Substitutions in a minibinder designed against Peptoniphilus nitroreductase

The target was a nitroreductase from Peptoniphilus.

Target sequence: MLKDLIKERRSIRQYKEDAVDKELVKELLKFSLMGPSYKSARPVEFLVVDDKEVLEKLSGVGSFSTKYIADVPMAIVILADTETTTTWVEESAISAAYFQLLAKEEGLDTCWVNLKEGEASNGEEIQAYLKSFLNFPKNLKAVCMIPVGYGNERVRKRKDFEVDEKIHYNTF

Starting binder sequence: QNLANLTEEELKELAREMKKKAEEKIAEIEAKNPDKEEVLKLKEAIEKKYLKEFFDILDANEDIEDPEPYYEIFDSF

The two are predicted to dock like this:
Amino acid sequence: MLKDLIKERRSIRQYKEDAVDKELVKELLKFSLMGPSYKSARPVEFLVVDDKEVLEKLSGVGSFSTKYIADVPMAIVILADTETTTTWVEESAISAAYFQLLAKEEGLDTCWVNLKEGEASNGEEIQAYLKSFLNFPKNLKAVCMIPVGYGNERVRKRKDFEVDEKIHYNTF
Amino acid sequence: QNLANLTEEELKELAREMKKKAEEKIAEIEAKNPDKEEVLKLKEAIEKKYLKEFFDILDANEDIEDPEPYYEIFDSF
Repeated sequence: MLKDLIKERRSIRQYKEDAVDKELVKELLKFSLMGPSYKSARPVEFLVVDDKEVLEKLSGVGSFSTKYIADVPMAIVILADTETTTTWVEESAISAAYFQLLAKEEGLDTCWVNLKEGEASNGEEIQAYLKSFLNFPKNLKAVCMIPVGYGNERVRKRKDFEVDEKIHYNTF
Repeated sequence: QNLANLTEEELKELAREMKKKAEEKIAEIEAKNPDKEEVLKLKEAIEKKYLKEFFDILDANEDIEDPEPYYEIFDSF
């Protein structure tokens, strides 16, 4: 059930070494593009990374919390064309969320790693750092990456919460 | 000493202390080593080592329901 997948998906940072099937991932990425798209622009593109040397460079996008990325079996870099639509961030987030739920349904775990803004470990601006080894064209911007694999850490019970304070009717 | 059964506030403080200690070690390396590529490699190794040690601490604290606040301490730039 979809609600169960939403509850069970957690940001997982420790993964088994098992390889992730690229054909499975390709299928999931196809479905992840079936979200709403402004004027059907479909600005989102994917870099599927399972090369150890490239994963090590990807771990350099931040300081402490990104260092596990060198040890993941695969990461999906979500890129968006910034020139064809103004909603490229929103569409990237929709595709990432769909992919995370689809992956969870297949027994895979994931984590969102922000790439849109920031500074890499070597002090470079993050888009310039990424372009230096991913070589994506200047009209694309990296929005996030999604490590994906078979989780290898304790899955913790999600705390329940009341939503009433977040819901407002007819006015704020 | 005993890194299990910590309260949420104790875990946050431990994460802050570990990050600070790692940053101090990195600063020492940066001050003493002129080779920027070597410094970057050592910095990244230190950051990875401390993250993995924190993974062990989180695993030892089974009552934590949501680990994200503790990772956020490490994610802040």

All structures, and all effects of substitutions on binding, were computed rather than measured.

The first mutant was Lys19Gly/Phe74Tyr/Phe77Arg. In its parent, the starting design, Lys19 in helix 1 and Phe74 in helix 3 lay against target Phe64, while the terminal Phe77 grazed target Ser63. Predicted binding was far weaker, and the mutant could not be placed reliably on the target. Glycine may have loosened the helix, although the individual effects could not be separated.

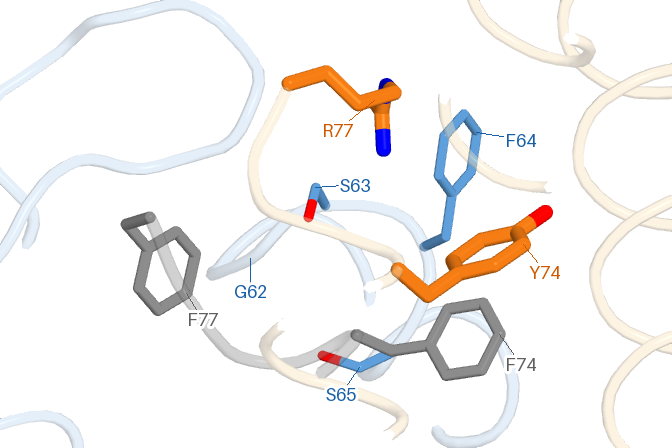
Phe74Tyr and Phe77Arg beside target residues Gly62 to Ser65, with old side chains gray, new ones orange and target residues blue. Each close-up shows one of several predicted models, with close polar atoms joined by dashes; the text goes by what most predictions agree on, which may be fewer bonds.

Lys43Pro/Glu47Asp/Lys52Leu altered helix 2, where Lys43 hydrogen-bonded to the backbone of target Ser121, and Glu47 and Lys52 formed salt bridges with target Lys67 and Asp71, respectively. It scored far below the parent. No dependable binding mode emerged, plausibly because proline disrupts helices, aspartate has a shorter reach and leucine cannot pair with a charge.

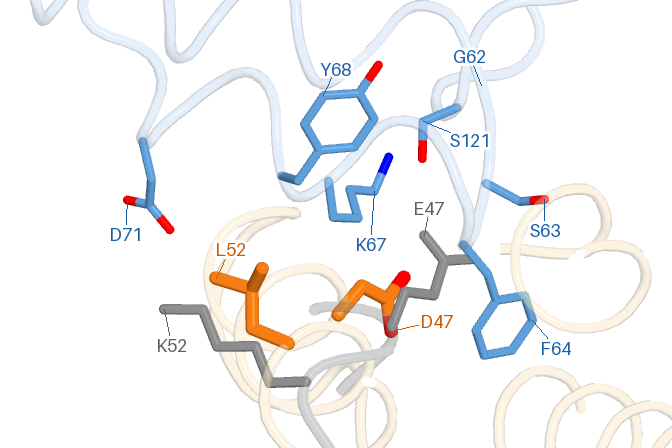
Glu47Asp and Lys52Leu, overlaid on the parent's pose, near target Phe64, Lys67 and Asp71.

Glu23Leu/Tyr50Phe replaced a helix 1 glutamate that brushed target Phe64 and a helix 2 tyrosine that rested on it. The pair was predicted to be harmless but gave no clear gain, so the parent was kept. Binder Leu23 now met the target ring while Phe50 largely withdrew, suggesting an even trade of nonpolar contact.

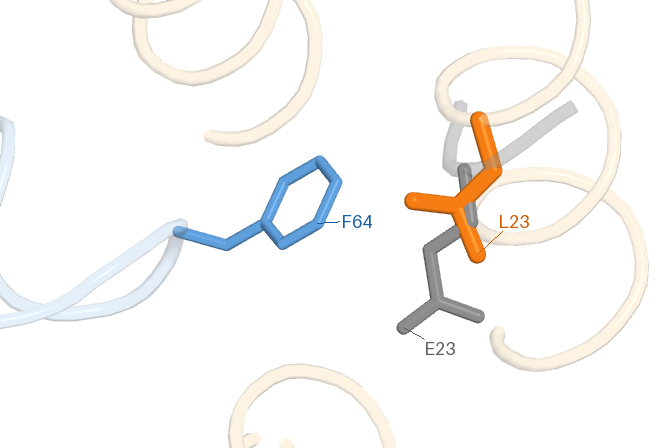
Glu23Leu beside target Phe64.

In Lys43Gln/Glu68Gln/Phe74Met, the original residues supplied, respectively, the hydrogen bond to target Ser121, a salt bridge from helix 3 to target Arg13, and contact with target Phe64. The mutant was predicted to bind much more weakly, and its position was uncertain. Removing charge at binder positions 43 and 68 may have weakened polar anchors.

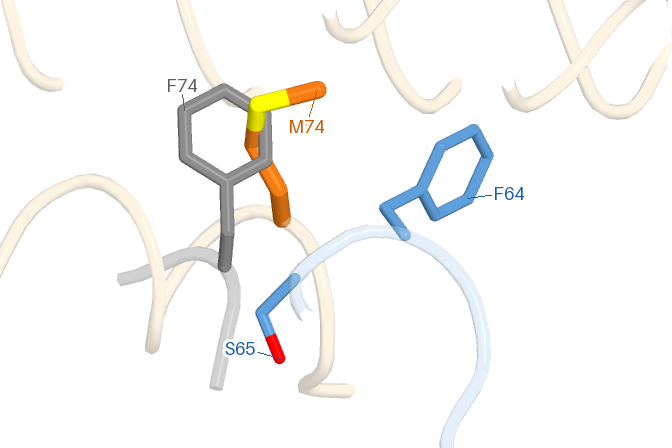
Phe74Met with target Phe64 and Ser65.

Glu44Met/Glu62Pro changed Glu44 in helix 2, which leaned on target Lys67, and Glu62 in the following loop, which formed a salt bridge with target Arg154. Predicted binding was much stronger, and this mutant became the parent. Met44 reached target Gly60 and Ser121 as well as Lys67, Pro62 stayed against target Arg154, and binder Asp75 gained a hydrogen bond to the backbone of target Phe64. Methionine probably filled the surface better and proline may have stiffened the loop, but neither was tested alone.

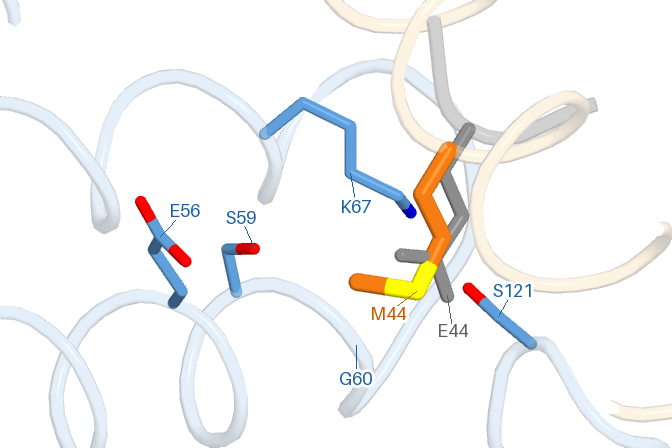
Glu44Met among target Glu56, Ser59, Gly60, Lys67 and Ser121.

Leu51Met/Glu65Met replaced a helix 2 leucine touching target Ser65, Lys67 and Tyr68, and a loop glutamate touching target Lys159. It scored about level with the parent and was not adopted. Met51 contacted target Phe64 and Ser65, and Met65 added target Lys157, but binder Phe55 lost target Tyr68. Gains and losses apparently balanced.

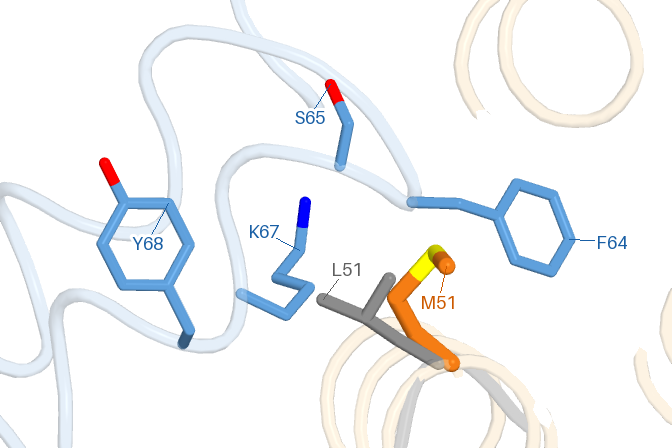
Leu51Met with target Phe64, Ser65, Lys67 and Tyr68.

Next came Leu58Gln/Asp75His. Leu58 in helix 2 hydrogen-bonded through its backbone to target Arg156, while Asp75 in helix 3 bonded to the backbone of target Phe64 and Ser65 and to that serine's side chain. The combination was predicted to be very harmful. These bonds disappeared, leaving Gln58 resting on target Arg156 and His75 only skimming target Ser65 and Asn114. An imidazole probably could not replace a carboxylate as an acceptor for closely spaced donors.

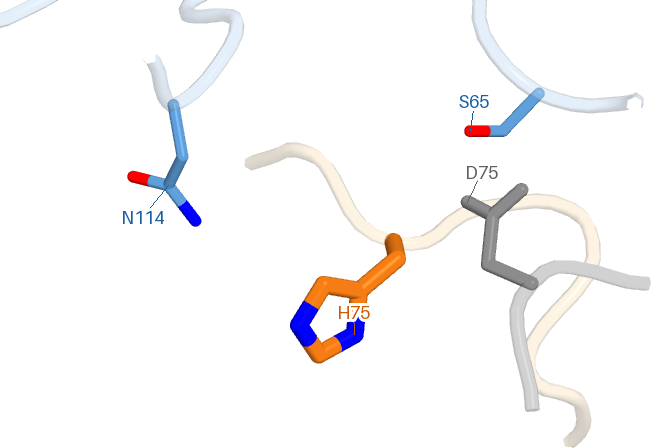
Asp75His near target Ser65 and Asn114, with the parent overlaid on the mutant's pose.

Lys43Tyr/Lys48His/Ile64Tyr involved the lysine bonded to target Ser121, another helix 2 lysine paired with target Asp71, and a loop isoleucine whose backbone bonded to target Arg156. The mutant scored far below the parent and yielded no trustworthy complex. Rings may have been poor substitutes for the long, flexible, charged lysines.

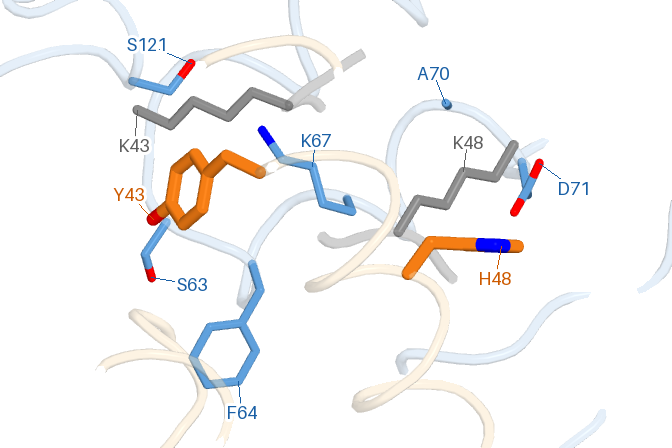
Lys48His and Lys43Tyr near target Lys67, Ala70, Asp71 and Ser121.

In Glu47Gln/Asp56Ala/Phe74Met, the original Glu47 touched target Phe64 and formed a salt bridge with target Lys67, Asp56 in helix 2 had no lasting contact, and Phe74 touched target Phe64. The mutant was predicted to bind more tightly and became the parent. Gln47 hydrogen-bonded to target Lys67, Met74 remained on target Phe64, and Ala56 stayed clear of the interface. Binder Asp59 gained a hydrogen bond to target Gln14, and binder Asp75 reached target Ser63. The source of the gain was unresolved, but Met74 now seemed a less likely cause of the drop seen with Lys43Gln/Glu68Gln/Phe74Met.

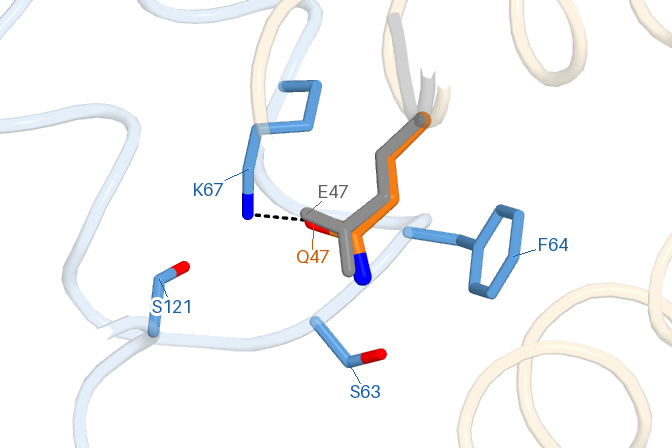
Glu47Gln with target Ser63, Phe64, Lys67 and Ser121.

Ala22Pro/Leu40Tyr/Leu51Phe changed Ala22 in helix 1, against target Phe64; Leu40 in helix 2, against target Ser121 and Asn122; and Leu51, amid target Phe64, Ser65, Lys67 and Tyr68. Predicted binding was far weaker. Tyr40 added a hydrogen bond to target Tyr129 and Phe51 reached target Arg13, but binder Phe55 lost target Arg13 and Tyr68. The larger ring may have displaced this neighbor, and proline may have distorted helix 1.

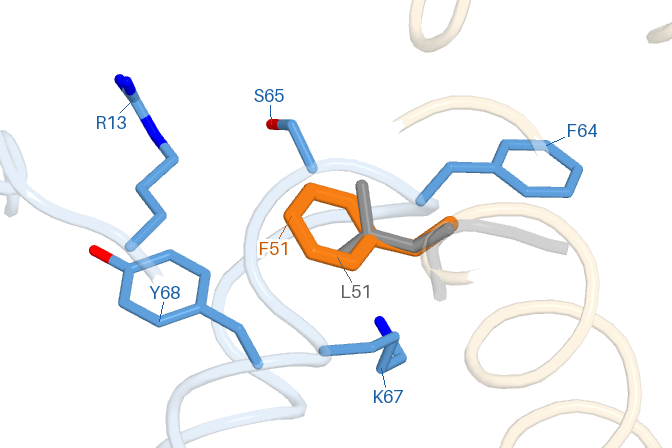
Leu51Phe among target Arg13, Phe64, Ser65, Lys67 and Tyr68.

Lys19Ala/Phe77Tyr replaced the helix 1 lysine lying on target Phe64 and the terminal phenylalanine, which had no persistent contact in this parent. The pair was predicted to be helpful and was carried forward. Ala19 still touched target Phe64 and Tyr77 remained unengaged, so the contacts did not explain the gain. Alanine favors helices, unlike the glycine tried earlier, and may have steadied the binder.

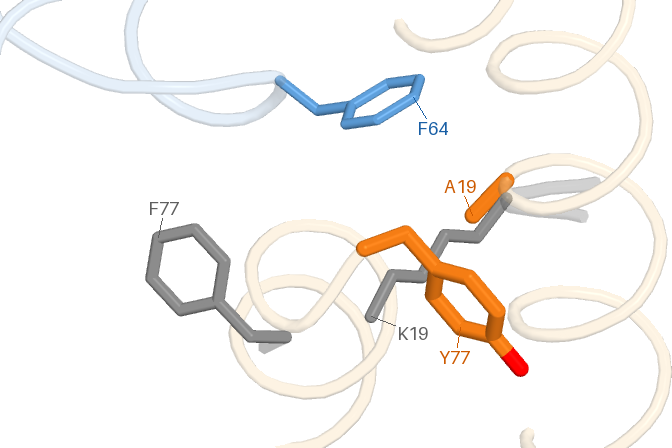
Lys19Ala and Phe77Tyr with target Phe64.

Phe55Gln/Tyr71Trp exchanged a helix 2 ring lying on target Arg13, Gln14 and Tyr68 and a helix 3 ring lying on target Arg13 and Ser65. It scored below the parent. Gln55 kept only target Gln14, and Trp71 only target Ser65, while binder Leu51 lost target Phe64 and Ser65. Loss of aromatic packing around target Arg13 was a likely contributor.

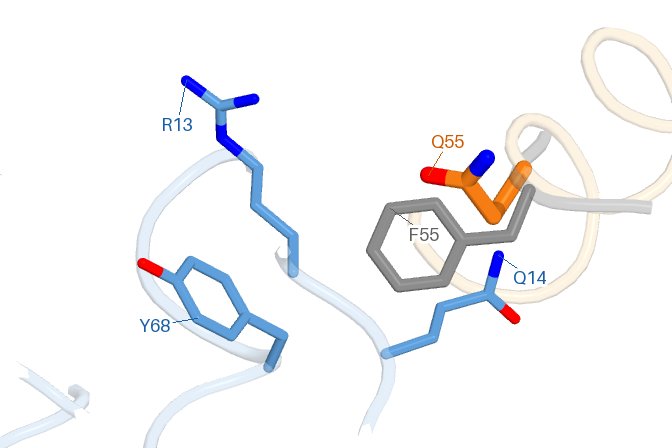
Phe55Gln beside target Arg13, Gln14 and Tyr68.

Gln47Ile/Glu68Lys concerned the glutamine hydrogen-bonded to target Lys67 and the glutamate paired with target Arg13. This mutant was predicted to bind much more weakly. Ile47 preserved packing without the hydrogen bond, Lys68 scarcely reached target Arg13, and binder Leu40 left target Ser121 and Asn122. Placing a positive charge near the arginine probably turned attraction into repulsion.

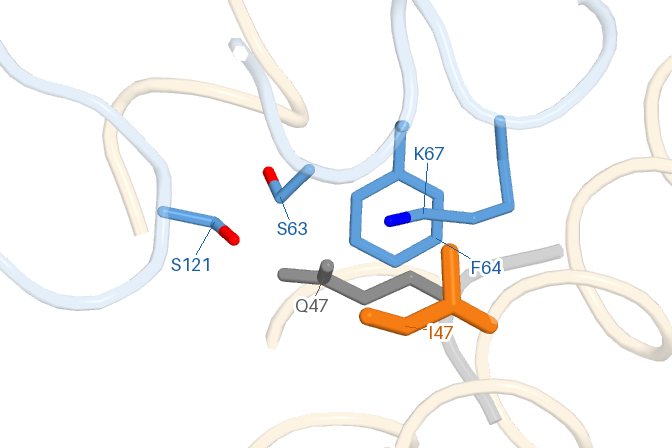
Gln47Ile with target Ser63, Phe64, Lys67 and Ser121.

Gln47Ala/Leu51Asn changed residues a helical turn apart, both of which touched target Phe64 and Lys67. It was predicted to be strongly harmful. Ala47 retained only a nonpolar contact with target Lys67, and Asn51 bonded to the backbone of target Phe64 but lost target Ser65 and Tyr68. Binder Ala19 and Ala22 also separated from target Phe64. The new hydrogen bond apparently could not offset the disturbed hydrophobic packing.

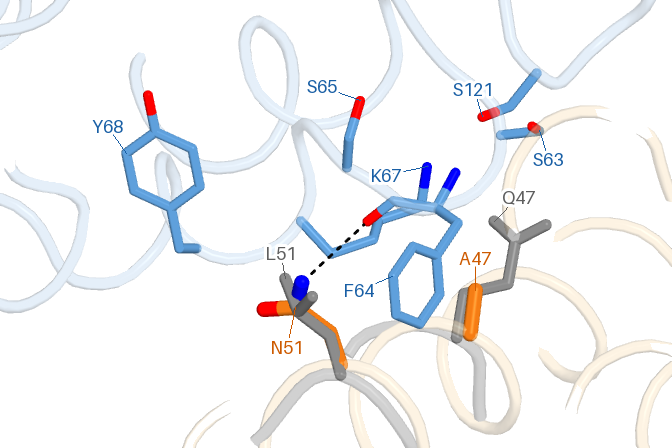
Leu51Asn and Gln47Ala near target Phe64, Ser65, Lys67 and Tyr68.

Lys43Tyr/Ile64Val/Asp75Glu replaced residues hydrogen-bonded, respectively, to target Ser121, Arg156 and the Phe64–Ser65 segment. It scored far below the parent. Val64 kept its backbone bond and Glu75 extended its bonding to target Ser63, but Tyr43 merely touched target Ser121. Binder Met44 also lost Ser121 of the target, and binder Asp59 lost its bond to target Gln14. Removal of Lys43 was a plausible cause, since every mutant lacking it scored far below its parent, although it was never changed alone.

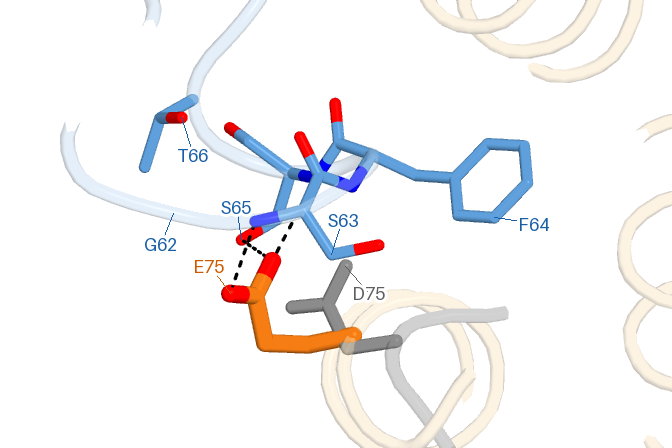
Asp75Glu beside target residues Gly62 to Thr66.

The best design was Lys19Ala/Glu44Met/Glu47Gln/Asp56Ala/Glu62Pro/Phe74Met/Phe77Tyr, which was predicted to bind far more tightly than the starting binder and had a confidently modelled interface.

Final binder sequence: QNLANLTEEELKELAREMAKKAEEKIAEIEAKNPDKEEVLKLKMAIQKKYLKEFFAILDANPDIEDPEPYYEIMDSY

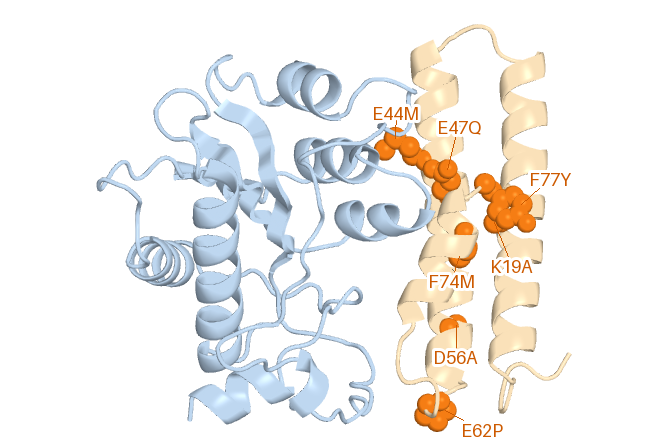
The final complex, with the target pale blue, the binder pale orange and side chains that differ from the start as orange spheres.

Overall, the predictions favored a nonpolar surround for target Phe64, supplied by binder Ala19, Ala22, Leu51 and Met74, with methionine apparently tolerated at position 51. Beside target Lys67, they favored methionine at binder position 44 and a long hydrogen-bond acceptor, not necessarily charged, at 47. Target Arg13 was best accommodated by the rings of binder Phe55 and Tyr71 and the negative charge of binder Glu68. The preferred polar anchors were binder Lys43 for the backbone of target Ser121, binder Lys48 and Lys52 for target Asp71, and binder Asp75 for target Phe64 and Ser65. The favored binder loop set Pro62 against target Arg154 and offered its backbone to target Arg156.

The predictions disfavored mutants that put glycine or proline within binder helices, replaced those polar anchors or the rings at binder positions 55 and 71, removed the negative charge at 68, or placed an aromatic or small polar residue at 51. Because every mutant combined substitutions, the preference at any single position remained an inference.